Replacements in a nanobody designed against an HTH arsR-type domain-containing protein

The target is an HTH arsR-type domain-containing protein from Pseudomonadota.

Target sequence: MEELNKVFESVADYFSLLSEPSRLKIMHCLCSGEESVNAVVQAAGLTQANASRHLSLLYRAGVVARRRDGNQVFYRLIDPNFAELCRTVCISIAARDEVQPRAAQRESLLRLERELKPKRRTPGTGRDSDAQQ

Starting nanobody, numbered sequentially rather than by an antibody scheme: QVQLVESGGGSVQAGGSLRLSCAASGVVELISSMGWFRQAPGKQREFVAAIRVNSGDTYYADSVKGRFTITRDNAKNTMYLQMDSLKPEDTAVYYCNAKLFFVNRPSENYWGQGTQVTVSS

Every structure and binding outcome described here is a computational prediction, not a measurement.

The first candidate carries F101L and V103I in the binder's CDR3. In the parent sequence, F101 lies against target S10, D13 and Y14, while V103 contacts target Y14 and V63 and shares a backbone hydrogen bond with A61. Predicted binding is greatly reduced. The candidate cannot be placed reliably on the target. Both replacements preserve hydrophobic character, so shape may matter at one or both sites.

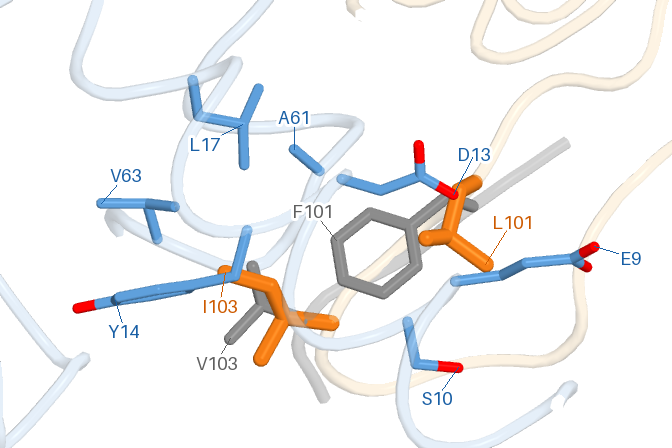
Binder replacements F101L and V103I near target D13, Y14 and V63, with old side chains gray, new ones orange and target residues blue. Throughout, dashed lines are the polar contacts of just the one model drawn; the text follows the consensus of the predictions, so the two can differ.

Candidate 2 combines L30V in CDR1 with V103S. Binder L30 rests on target L57, R60 and A61, and V103 on target Y14 and V63. The pair ranks far lower than the parent sequence, and no dependable complex emerges. Shortening one side chain and making the other polar could each weaken nonpolar packing, but their effects cannot be separated.

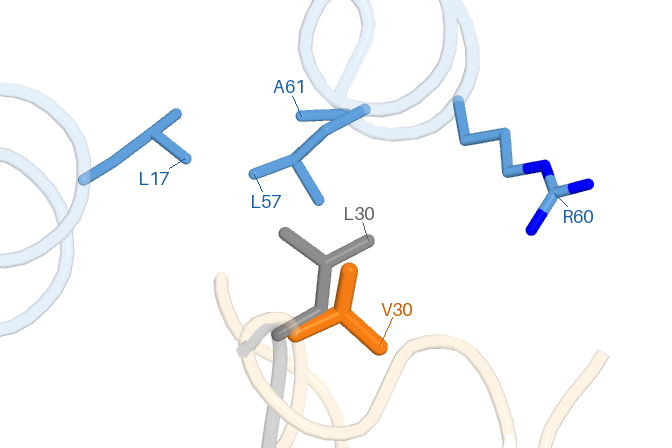
L30V superimposed on the parent pose, beside target L57, R60 and A61.

In candidate 3, R52H in CDR2 accompanies V103R. Binder R52 contacts target E9 and forms a salt bridge with D13, and V103 occupies the target's Y14 and V63 patch. The calculation strongly disfavors this combination, leaving its binding mode uncertain. A long, charged arginine plausibly fits poorly where valine meets a nonpolar surface, although the histidine may also contribute.

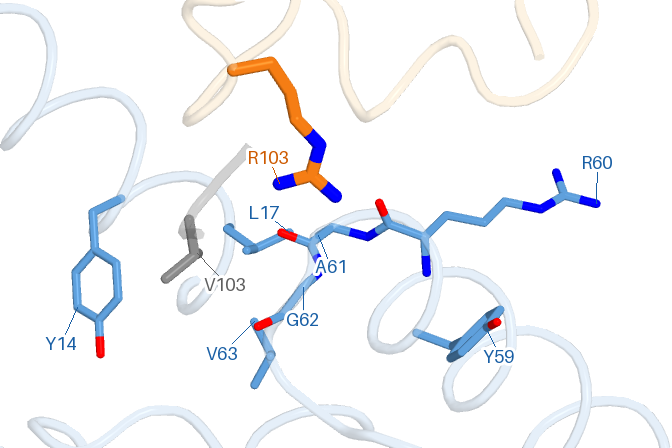
V103R overlaid on the parent pose, near target Y14, A61 and V63.

Candidate 4 introduces L30F and Y59F. Binder L30 sits against target L57, R60 and A61, whereas binder Y59 only grazes target E9. Predicted binding is much weaker, with no reliable placement. A rigid ring may be too bulky for the leucine site, though loss of the tyrosine hydroxyl cannot be excluded as a cause.

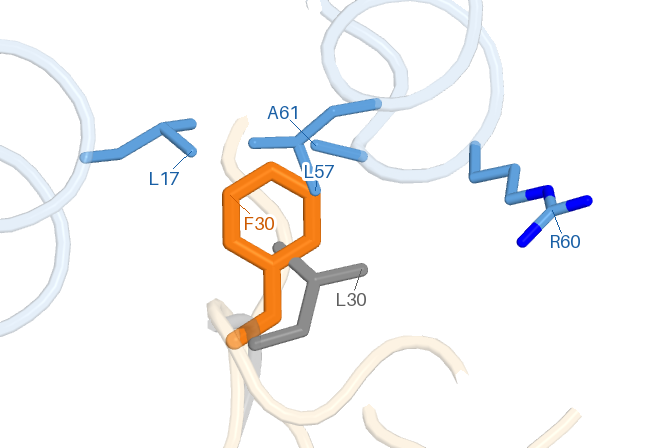
L30F superimposed on the parent pose, with target L57, R60 and A61.

Candidate 5 has the single replacement F101S, at the binder residue that covers target S10, D13 and Y14. It is far inferior by the score, and its position on the target is unresolved. Because nothing else changes, the loss belongs to position 101. Serine probably cannot supply the broad surface that phenylalanine lays against this helix.

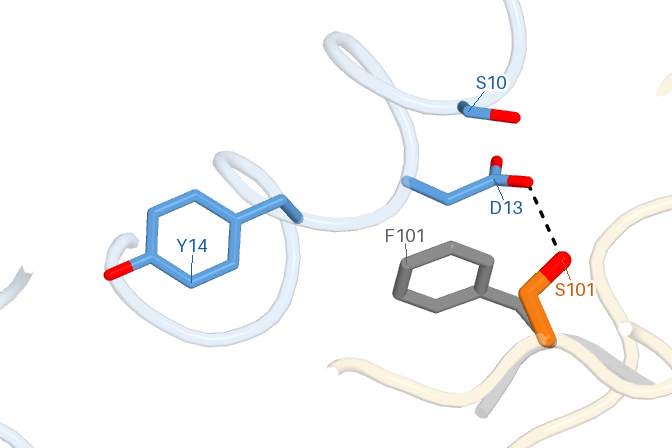
F101S beside target S10, D13 and Y14.

S32Y and F101P make up candidate 6. Binder S32 has marginal contact with target D13, next to the ring of F101 on target S10, D13 and Y14. This candidate ranks much lower and yields no trustworthy pose. Proline removes the ring and constrains the loop backbone, which could account for the result, while tyrosine might add crowding.

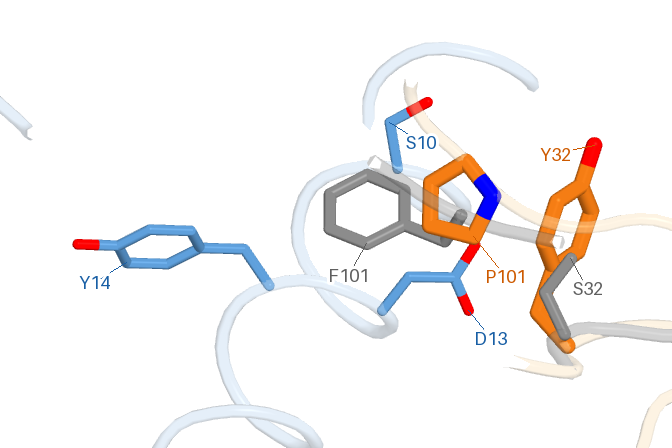
S32Y and F101P overlaid on the parent pose, near target S10, D13 and Y14.

Candidate 7 carries N54D in CDR2, where the asparagine forms hydrogen bonds with target D13 and S16. Predicted binding is reduced. The new carboxylate sits close to that of target D13, so charge repulsion is the likely reason. Elsewhere, binder V103 gains packing against target A61, but F101 loses target S10 and binder N104 loses target G62.

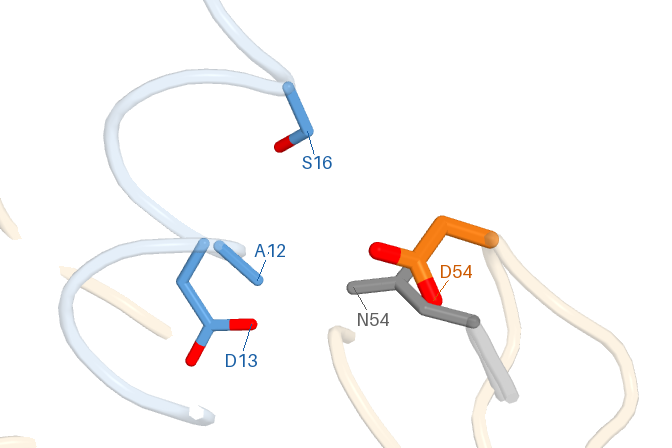
N54D with target A12, D13 and S16.

In candidate 8, R105S replaces a CDR3 arginine that only brushes target R60. The replacement is strongly disfavored by the calculation, and the complex is no longer predicted with confidence. So slight an original contact does not explain a loss of this size.

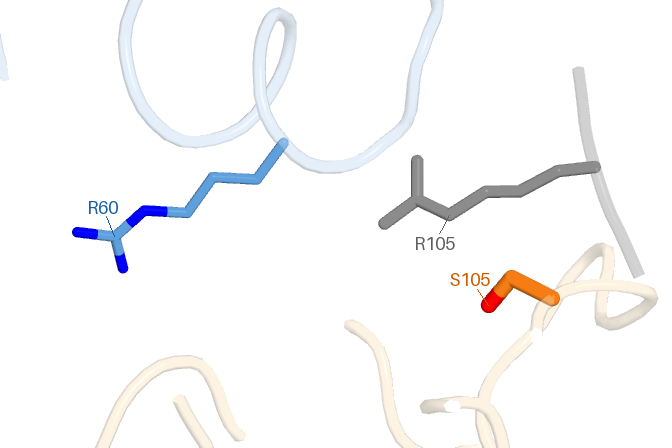
R105S superimposed on the parent pose, near target R60.

Candidate 9 pairs S32T with F102L. Binder S32 scarcely reaches target D13, and F102 lies across target R60 and A61. Predicted binding is weaker. T32 now packs against D13, while L102 retains only A61. Target R60 also loses binder V27, instead forming a salt bridge with binder E108 and a hydrogen bond with Y110. These polar contacts may not compensate for the lost packing, though neither replacement is tested alone.

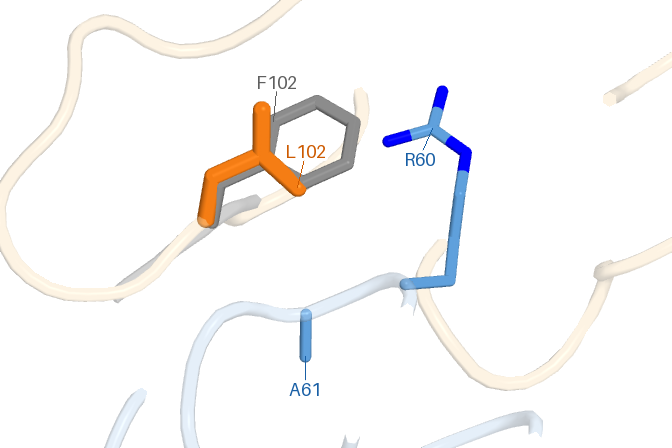
F102L beside target R60 and A61.

Candidate 10 contains S32R and Y59G, at binder residues that lightly touch target D13 and E9, respectively. It ranks lower than the parent sequence. With no reliable pose, the cause is uncertain: arginine may be too large at position 32 despite the nearby acid, or glycine may loosen the CDR2 region.

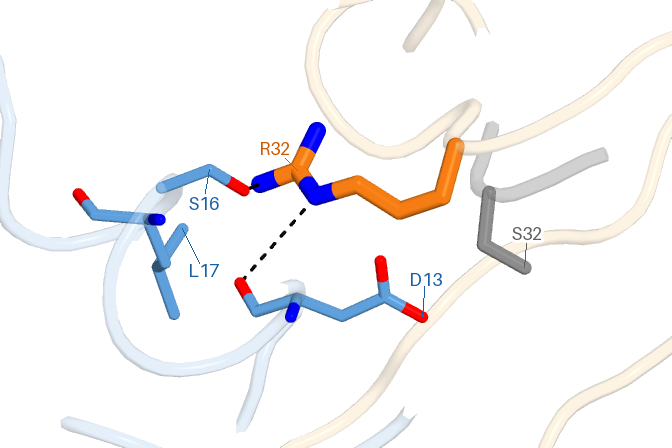
S32R near target D13, S16 and L17.

Candidate 11 combines L30Q and R52W. Binder L30 contacts target L57, R60 and A61, and R52 lies along target E9 while pairing with D13. The candidate is inferior by the score, and its orientation is poorly defined. Either a polar amide on the leucine's patch or a bulky neutral ring in place of the arginine could be responsible.

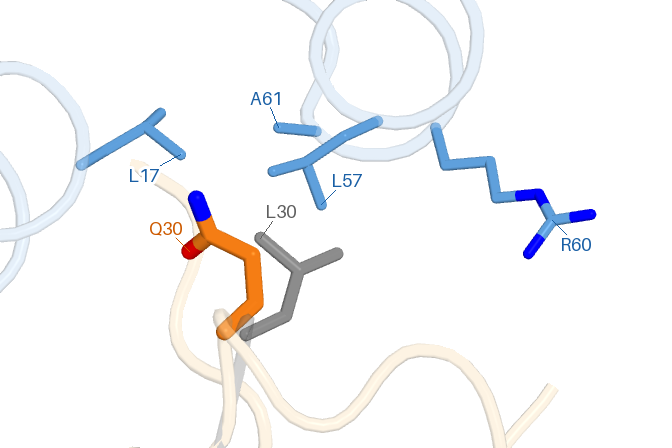
L30Q overlaid on the parent pose, with target L57, R60 and A61.

Candidate 12 carries L30P alone, again changing the leucine that meets target L57, R60 and A61. Predicted binding is reduced. P30 keeps only R60. Binder N54 gains packing on target S16, while R52 loses its packing on target E9 and N104 its contact with target G62. Leucine's reach toward L57 and A61 appears useful, and proline may also distort CDR1.

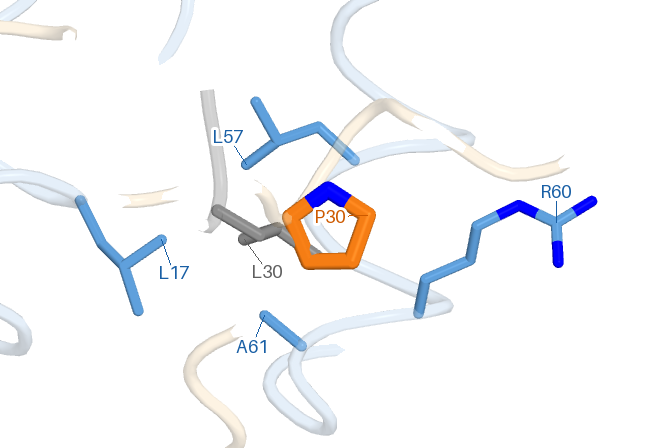
L30P beside target L57, R60 and A61.

In candidate 13, V27T accompanies N54R. Binder V27 rests on target R60, and N54 hydrogen-bonds to target D13 and S16. Predicted binding is improved, and both replacements enter the parent sequence. R54 packs along target A12, D13 and S16, forming a salt bridge with D13 and a hydrogen bond with S16, while T27 merely grazes target L57. Binder R52 gains a salt bridge with target E9, and F101 loses target S10 and Y14. Charge complementarity at position 54 would fit both this result and that of N54D, although the contribution of V27T is not separated.

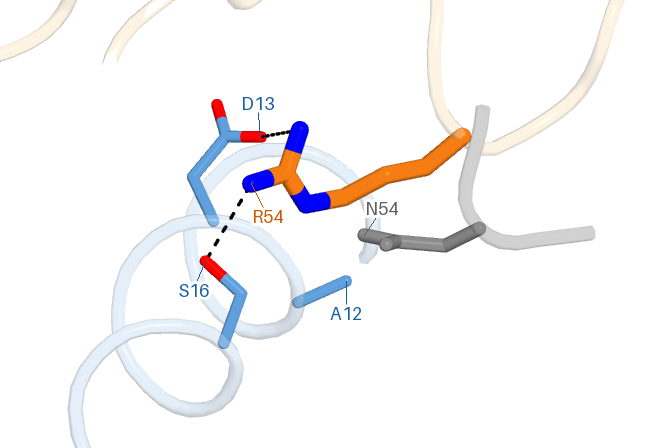
N54R with target A12, D13 and S16.

Candidate 14 introduces R52Y, replacing an arginine that now both packs against target E9 and forms a salt bridge with it. The calculation favors this replacement, which is carried forward. Y52 keeps the packing without the charge pair. Hydrogen bonds appear from binder S32 to target D13 and from binder S55 to target E9, and T27 meets target R60. With R54 already supplying positive charge, tyrosine may let the neighboring residues settle more closely on the helix.

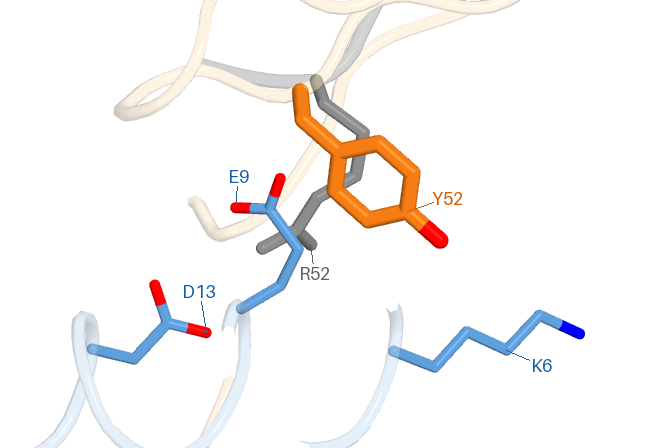
R52Y near target K6, E9 and D13.

Candidate 15 carries N104Q and R105Y in CDR3. Binder N104 contacts target G62, and R105 is at the margin of target R60. The pair ranks far lower. Q104 hydrogen-bonds to the backbone of target I78, and Y105 to that of target T125 while lying against G126 and R127. Binder F101 exchanges target L17 for S10 and Y14, and R54 makes a hydrogen bond to target S16 that the current parent lacks. The added contacts do not explain the loss, though those with the target's possibly flexible tail may be worth little.

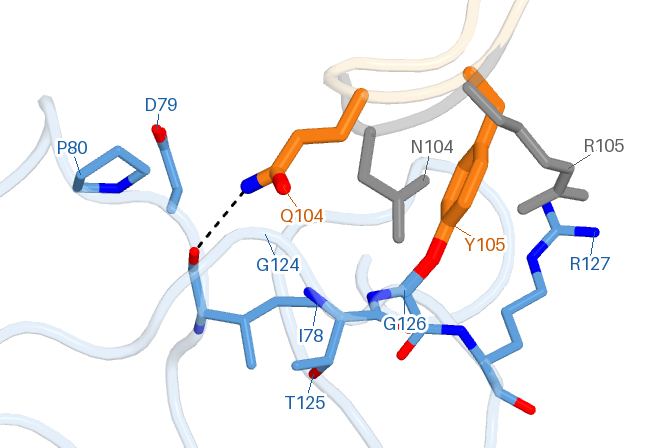
N104Q and R105Y near target I78, T125, G126 and R127, with the parent binder superimposed on the new pose.

In candidate 16, V103F replaces the valine that contacts target Y14, G62 and V63 and bonds through its backbone to A61. Predicted binding is weaker. F103 preserves the hydrogen bond and the Y14 and V63 contacts, loses G62, and reaches target L17 and F82. The site seems to suit a compact side chain, so a longer reach need not mean a better fit.

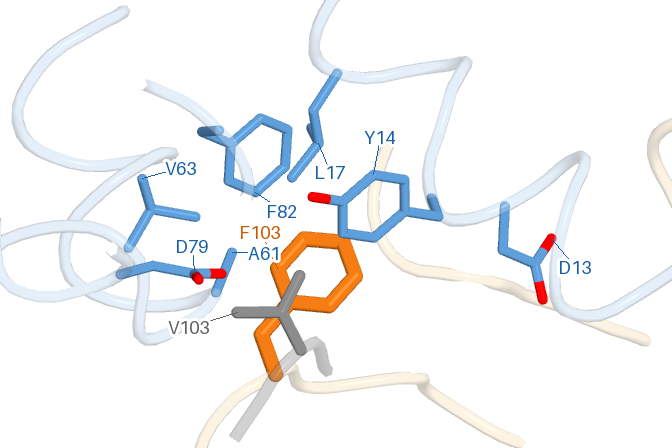
V103F among target Y14, L17, V63 and F82.

Candidate 17 combines T27F and D57S. Binder T27 touches target R60, and binder D57 lies near the like-charged target E9. This candidate is superior by the score and becomes the parent sequence. F27 spreads over target S56, L57 and R60, while the neutral S57 has only slight contact with E9. Broader packing and relief of repulsion are both plausible reasons, and their shares are unknown.

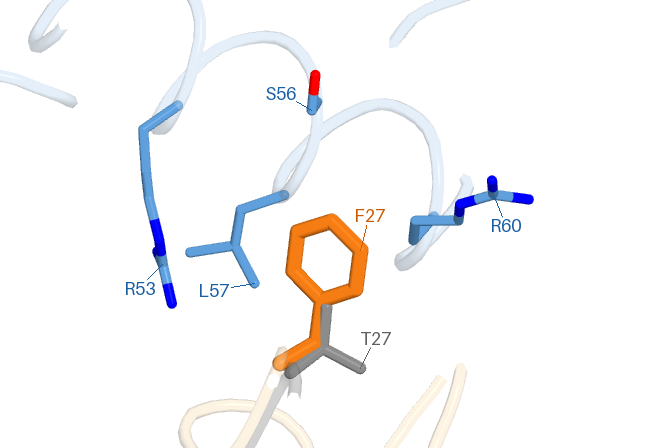
T27F beside target R53, S56, L57 and R60.

Candidate 18 contains S32N and Y52F. Binder S32 forms a hydrogen bond with target D13, and Y52 rests on target E9. Predicted binding is greatly reduced. N32 still bonds to D13, and F52 contacts target K6 as well as E9. Binder F101 gains target S10 and Y14, but F27 loses target S56 and L57, and binder E29 also loses L57. Small changes on one side of the interface may thus disturb CDR1 packing on the other, though neither replacement can be singled out.

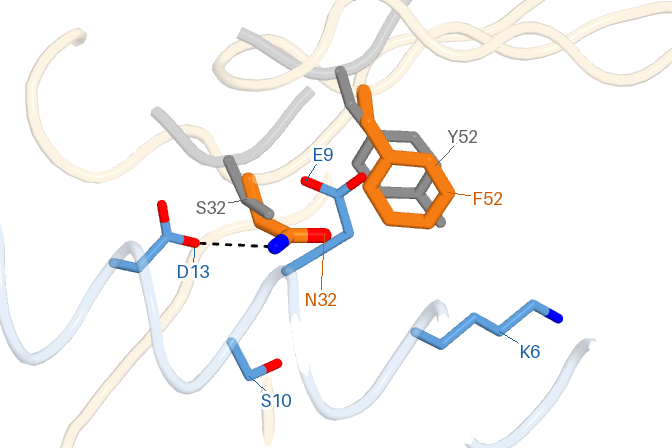
S32N and Y52F near target K6, E9, S10 and D13.

The best design overall is candidate 17, which differs from the start by V27F, R52Y, N54R and D57S. It ranks far higher than the starting nanobody, and its interface is predicted with confidence.

Final sequence: QVQLVESGGGSVQAGGSLRLSCAASGFVELISSMGWFRQAPGKQREFVAAIYVRSGSTYYADSVKGRFTITRDNAKNTMYLQMDSLKPEDTAVYYCNAKLFFVNRPSENYWGQGTQVTVSS

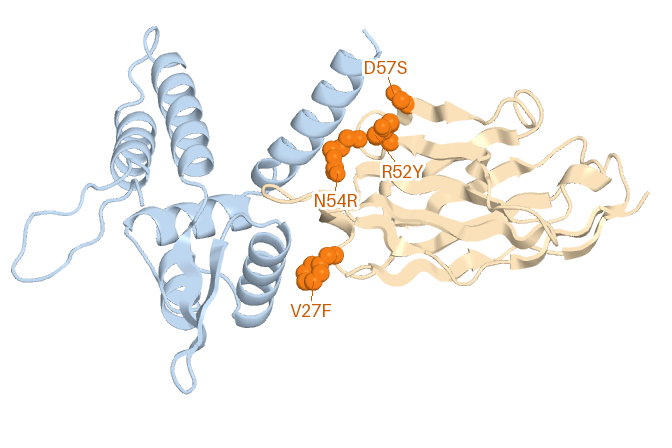
The final complex, with the target pale blue, the binder pale orange and side chains that differ from the start as orange spheres.

The predictions favor a binder that meets two different target surfaces. On the acidic helix bearing E9 and D13, they favor arginine at binder position 54 to pair with D13, tyrosine at 52 to pack on E9, small hydrogen-bonding serines at 32 and 55, and phenylalanine at 101 against D13 and L17. Acidic binder residues are best avoided here, at 54 and possibly at 57.

On the target stretch from R53 to V63, the predictions mainly favor nonpolar packing: aromatic rings at binder positions 27 and 102 and leucine at 30, gathered around target R60, with binder E29 pairing with target R53. A compact valine at 103 fits against target Y14, G62 and V63 while its backbone bonds to A61, and binder N104 adjoins target G62. Serine at 101, proline at 30 and phenylalanine at 103 are each disfavored on their own. Binder R105 is also worth retaining despite its slight contact, since both candidates that replace it have much weaker predicted binding.